# Designing a minibinder against YtpR

YtpR is a putative tRNA-binding protein from Bacillota, and the sequence used here may be a single domain of it. The binding site takes in its N-terminal helix, the loop that follows, and neighbouring strands and loops.

Target sequence: MLTEAFLQKIKELFQQNGLQDALDIDLTSKFAVGYVQSKDPHENADKLSVCQVDVGSETLQIVCGAPNVEAGQKVVVAKPGAVMPSGMKIKAAELRGVPSSGMICSAKELDLPNSPQEKGILVLDESYQTGSPFNI

The binder has 73 residues and three helices.

Starting design: SRERELLLRRLRYIARTARHTIDSPRLRRIFLQMIRSLMRGVRRGLSERELMRIARGYVARWVRAVAEIRANQ

A model of the two together, with the target as the first chain:
């Protein structure tokens, strides 16, 4: 049984019974494995970087303040519409005049078990496939 | 299995999302009970057909609850 196919059947069951709008929850993952294609300094903020992050079907511009972000990394991206484990909703925004469409996540923000208390974003090993859903 | 673990993590995330998005305490409770029952079924290795039967039972409870709420408004 494939996870996404099953979840789609649940979504369809809700639609057939008129419940889709009452449960406007994201039954598909808004967290994806991303690949940092580039990192440039933010013009208006000394400690921010403007990143272009490939999430498979598209590339997202994300402003990131993590000290360890670098081009070439596999990362976890919360796309606009994601709800963080804290309950915070991720939205497209502007940070000091630069558009940011998502967030590059730390292990702490993902509430991962046994995660180290290191500063910065979670860097995934290369076995993770760019564009794949990341399950939190 | 890997698919079982993935499904359990997705259901857990869905439960967290519902606690922040479903306003009615009664409807939220029914939905969370469904998710918990689905998670137990997944851990026990129930088939997709058995899991869908569980889901249909909770959707019926949800539909009744919505109808009762609307009748009282």

Every structure here is computed, and every gain, loss or neutral effect is an estimate, not a measurement. Each candidate is made from, and compared with, the parent sequence, meaning the best design up to that point. Changes always refer to binder residues.

## The face of the binder's first helix

What happens when R16K and T17I are made together in helix 1?

Result: The modelled interface improves. Binder K16 keeps the arginine's salt bridge with target D111 but gives up contact with P85. The threonine at 17 touched target I25, while isoleucine reaches both I25 and V83, a plausible match of hydrophobic side chains. Binder H20 also gains a hydrogen bond to the backbone of target S86. Neither change can be credited alone, and both are carried forward.

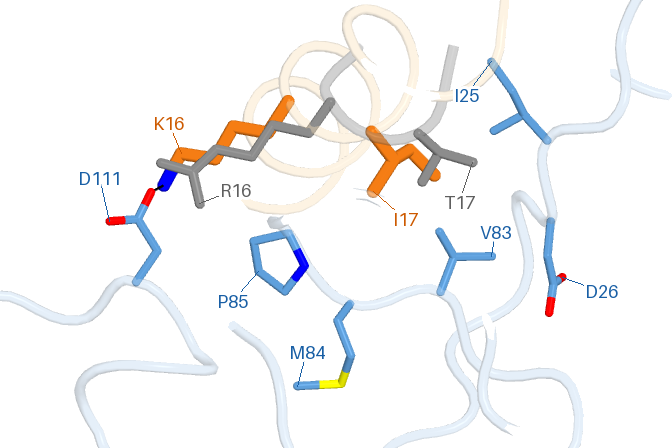
T17I and R16K near target I25, V83, P85 and D111, with old side chains in gray, new ones in orange and target residues in blue. The close-ups each come from a single predicted structure, whose polar contacts are dashed; some don't hold up in repeat predictions, and the text doesn't count them.

How does L11Q, also in helix 1, compare with the new parent sequence?

Result: The predicted loss is large. The leucine only grazes target L7, and glutamine makes no lasting contact. Elsewhere, binder E3 loses hydrogen bonds to target T3, while binder L38 and V42 gain contacts near the target's N-terminus. So marginal a contact hardly explains the result, but the leucine may support the binder's own helical packing. It stays.

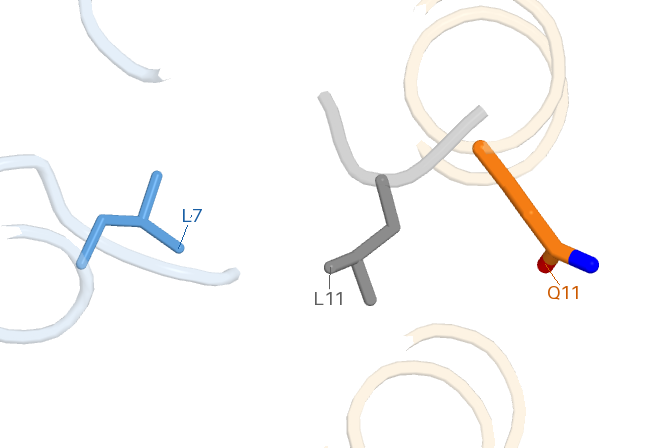
L11Q beside target L7.

What does L7V, a turn earlier in the helix, do?

Result: This candidate is expected to be a weaker binder. The binder's leucine lies against target T3, F6 and L7, with a backbone hydrogen bond to T3. Valine touches only L2 and F6, and binder E3 loses hydrogen bonds to T3. The shorter, β-branched side chain probably fits this surface less well. The change is dropped.

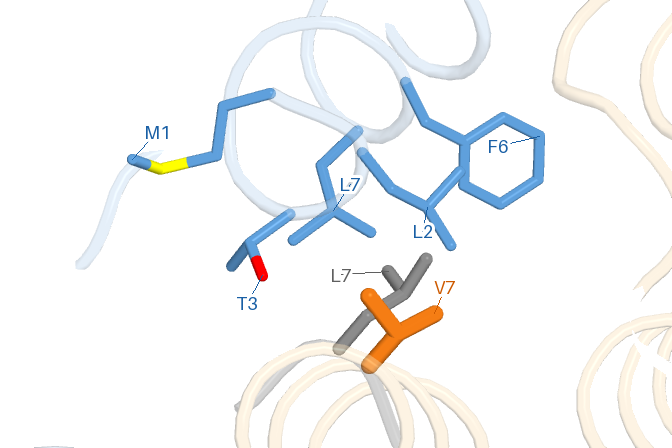
L7V with target L2, T3, F6 and L7.

And if L7F is combined with I17S?

Result: The modelled interface deteriorates. Phenylalanine keeps target T3 and F6 but loses target L7 and the backbone hydrogen bond. Serine keeps target V83 but no longer reaches I25. An awkward ring, a smaller polar side chain, or both could be responsible, and neither change is kept.

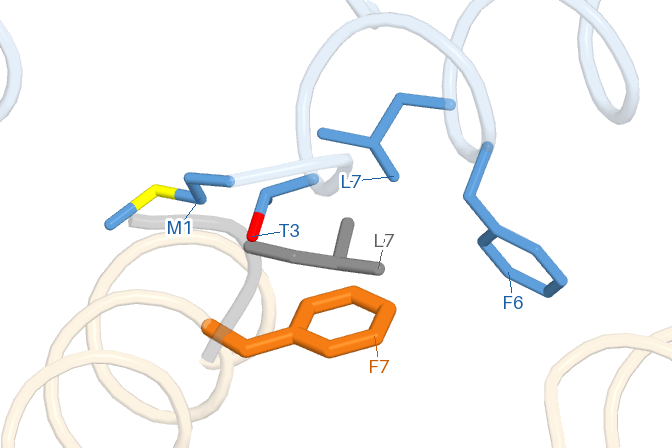
L7F with target T3, F6 and L7.

## Along the target's N-terminal helix

What is the effect of M52A in the binder's third helix?

Result: A loss is predicted. Methionine stretches across target F6, K9, I10 and L13, whereas alanine just brushes F6. A long, flexible side chain suits this largely hydrophobic helix face, and shortening it probably leaves a gap. Methionine is retained.

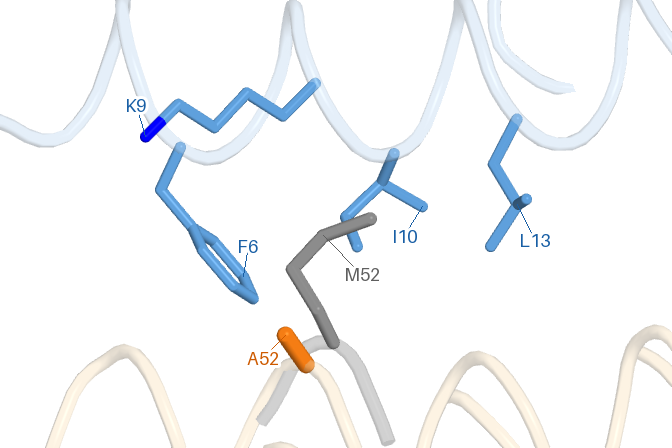
M52A facing target F6, K9, I10 and L13.

How does E3L, near the start of helix 1, fare?

Result: The candidate is predicted to bind more weakly. Glutamate touches target L2 and hydrogen-bonds to both the side chain and backbone of T3. Leucine keeps only the L2 contact. The first turn of a helix exposes backbone NH groups that an acidic side chain can satisfy and a hydrocarbon cannot, which may explain the loss. The parent sequence stands.

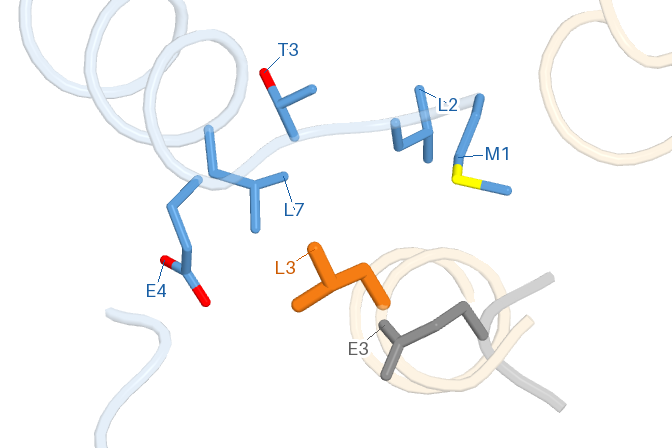
E3L beside target L2 and T3.

What follows from R10W in helix 1?

Result: The modelled interface is about as good as before. Arginine touches target T3 and L7, forms a salt bridge with E4 and hydrogen-bonds to the backbone of L27. Tryptophan gives up those polar links and lies against target L7, I10 and K11, while binder R9 gains target L112 and P113. The new packing may offset what is lost. The change is not adopted.

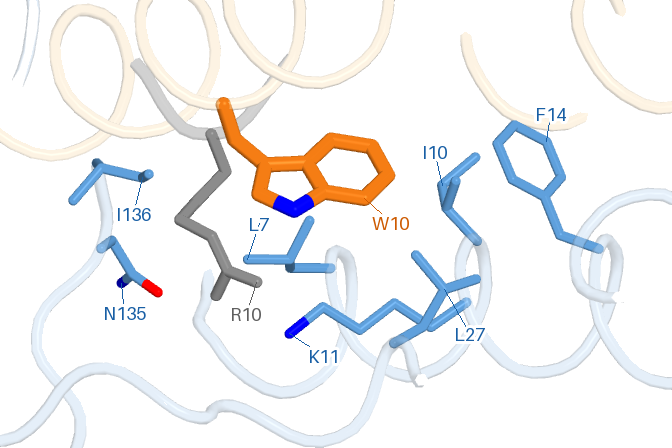
R10W near target L7, I10, K11 and L27.

What about L51F in helix 3?

Result: The modelled interface deteriorates. Leucine contacts target M1 and F6, but phenylalanine reaches only F6, and binder E3 loses hydrogen bonds to target T3. The rigid ring may disturb how the target's N-terminus settles against the binder. Leucine remains.

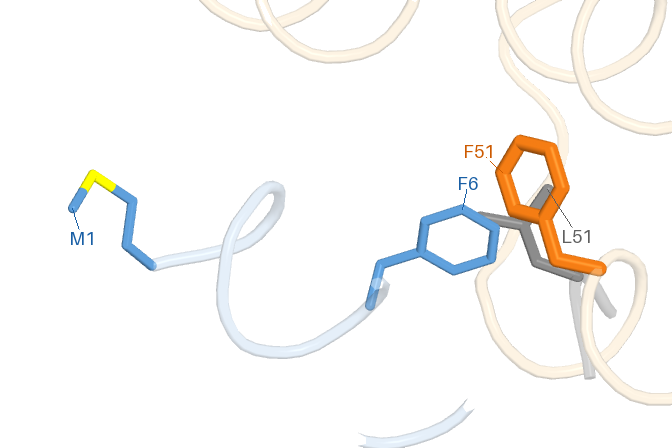
L51F with target M1 and F6.

## The far end of the target helix and nearby loops

How does W62F, further along helix 3, perform?

Result: It is expected to be a stronger binder. Tryptophan contacts target F14, L19 and A22, while phenylalanine keeps F14 and L19 and exchanges A22 for L23. The smaller ring may sit more comfortably in this hydrophobic cluster. Elsewhere, binder R10 gains a hydrogen bond to the backbone of target T28, and binder K16 and T21 reach target P85 and V83, respectively. W62F joins the parent sequence.

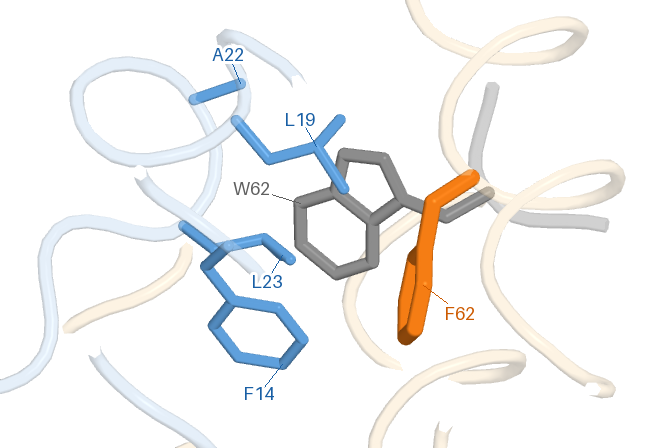
W62F among target F14, L19, A22 and L23.

What happens with H20R in helix 1 plus R26Q in helix 2?

Result: The pair brings a predicted loss. Like histidine, arginine rests against target S86 and G87, but its hydrogen bond goes to the backbone of P85 instead of S86. Position 26 has no persistent target contact before or after. The interactions just gained by binder R10, K16 and T21 disappear. The longer arginine may shift helix 1, although R26Q cannot be ruled out as the cause. Both changes are discarded.

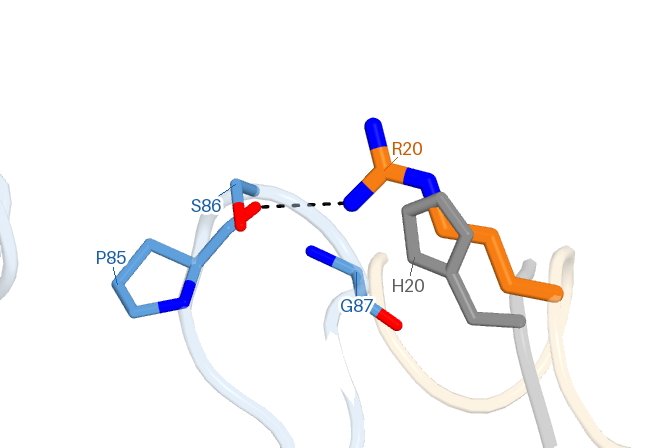
H20R beside target P85, S86 and G87.

Does R56K in helix 3 make a difference?

Result: The prediction is essentially unchanged. Both side chains touch target L13, presumably through their aliphatic stems, and both are positively charged. Binder H20 loses its hydrogen bond to target S86 without evident cost. The parent sequence keeps arginine.

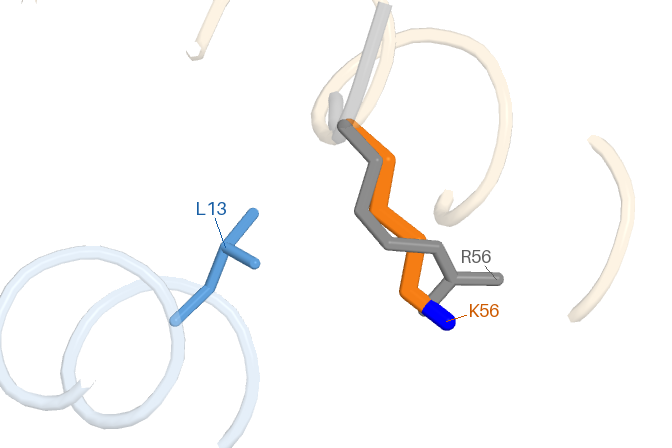
R56K next to target L13.

Back in helix 1, what does I17R do?

Result: The modelled interface deteriorates sharply. Isoleucine contacts target I25 and V83. Arginine keeps V83, loses I25, touches D26 and hydrogen-bonds to the backbone of G81, while binder H20 loses its hold on target S86. The new polar contact apparently cannot repay the cost of placing a long, charged side chain on a hydrophobic patch. Isoleucine stays.

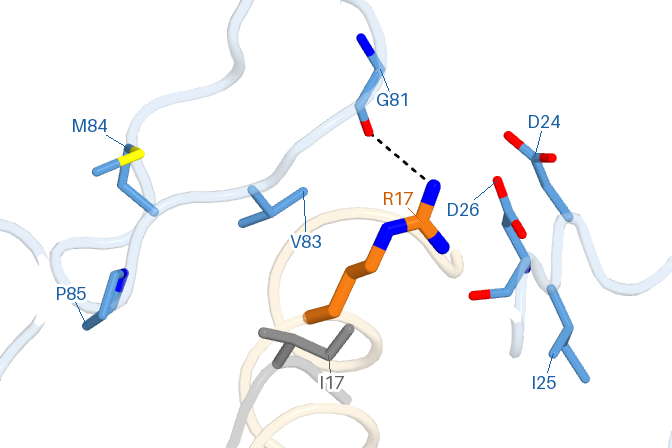
I17R near target I25, D26, G81 and V83.

## The binder's first loop and the helix before it

What comes of D23G, in the loop between helices 1 and 2?

Result: A gain is predicted. Neither aspartate nor glycine has a stable contact with the target, so the effect is probably indirect. Binder T21 gains a hydrogen bond to the backbone of target D24, and binder F31 gains contact with target L27. Glycine may let the loop turn more easily, or removing a negative charge may help near the target's acidic loop. D23G is carried forward.

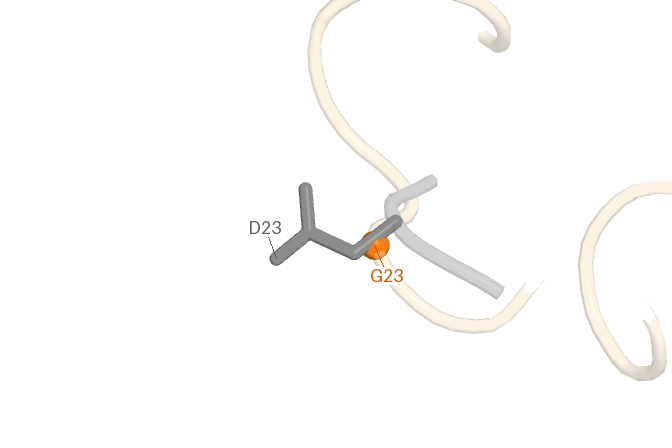
D23G, with no target residue close enough to be drawn.

How does I17K fare in this parent sequence?

Result: It is expected to be a much weaker binder. Lysine keeps the contacts with target I25 and V83 and adds a hydrogen bond to the backbone of D26. However, binder R10, Y13 and H20 lose interactions with target T28, P85 and S86, respectively. As with arginine, length and charge seem to suit this patch poorly, even when the same neighbours are touched. The change is rejected.

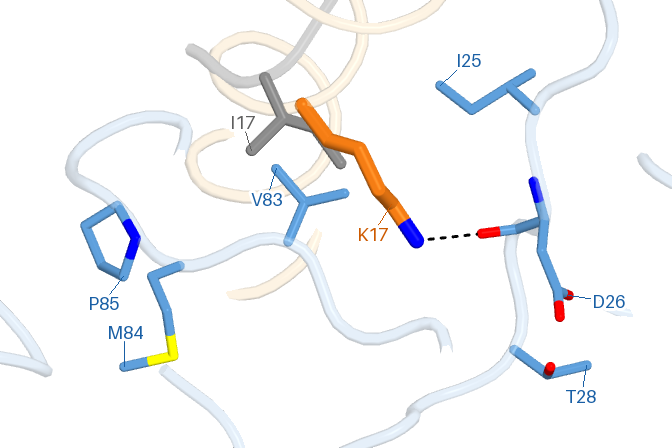
I17K near target I25, D26 and V83.

What is the effect of Y13R in helix 1?

Result: There is a large predicted loss. Tyrosine lies against target F31, P85 and I136 and hydrogen-bonds to the backbone of V83. Arginine retains only P85, and binder L6, R10 and K16 also lose interactions. A ring tipped with a hydroxyl seems to supply both the packing and the polar link that this spot favors. Tyrosine is kept.

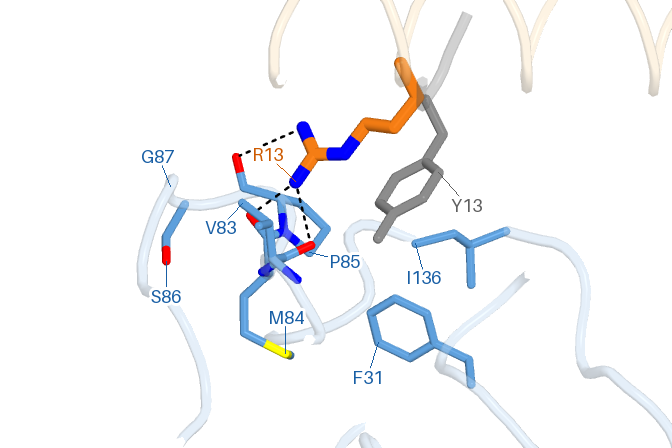
Y13R among target F31, V83, P85 and I136.

What happens with E3D, near the binder's N-terminus?

Result: The modelled interface holds roughly level. In this parent sequence, glutamate touches target L2 but no longer hydrogen-bonds to T3, and aspartate only skims M1 and T3. Together with E3L, this suggests that acidic or polar character matters more than a particular contact, though those candidates had different parents. Glutamate remains.

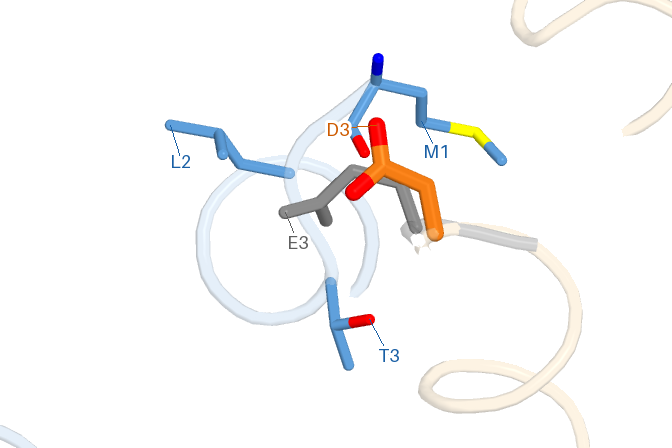
E3D beside target M1, L2 and T3.

## The whole complex

The best design carries R16K, T17I, D23G and W62F. Its interface is predicted with confidence, and it is expected to be a much stronger binder than the starting design.

Final design: SRERELLLRRLRYIAKIARHTIGSPRLRRIFLQMIRSLMRGVRRGLSERELMRIARGYVARFVRAVAEIRANQ

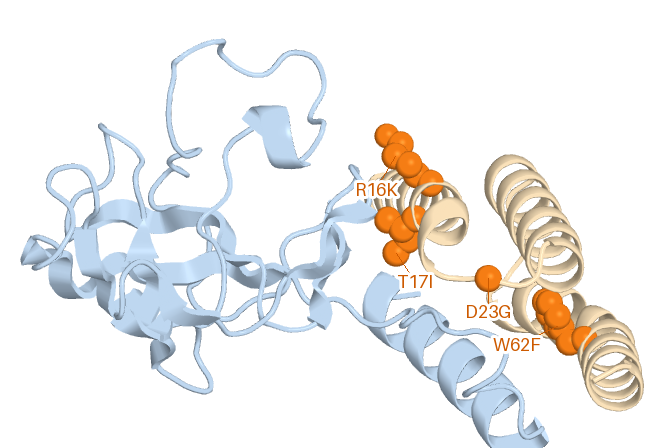
The final complex, with the target in pale blue, the binder in pale orange and side chains that differ from the start as orange spheres.

## What YtpR wants from a binder

The predictions favor well-fitted hydrophobic side chains along the target's N-terminal helix: leucine at binder positions 7 and 51 around target F6, and methionine at 52. At binder 62, phenylalanine is preferred to tryptophan against target F14, L19 and L23. Across the site, they favor tyrosine at binder 13, among target F31, P85 and I136, and a hydrophobic residue such as isoleucine at 17, against target I25 and V83.

Polar positions appear more forgiving. Binder 3 accepts either acidic residue, 56 accepts arginine or lysine, and 10 can trade arginine's polar links for tryptophan's packing. A positive charge at binder 16 pairs with target D111. Positions with little or no contact also count, with leucine favored at binder 11 and glycine at 23.

The predictions argue most strongly against arginine or lysine at binder 17, arginine at 13 and glutamine at 11. They also disfavor shrinking 7 or 52, placing a ring at 51, and putting leucine at 3.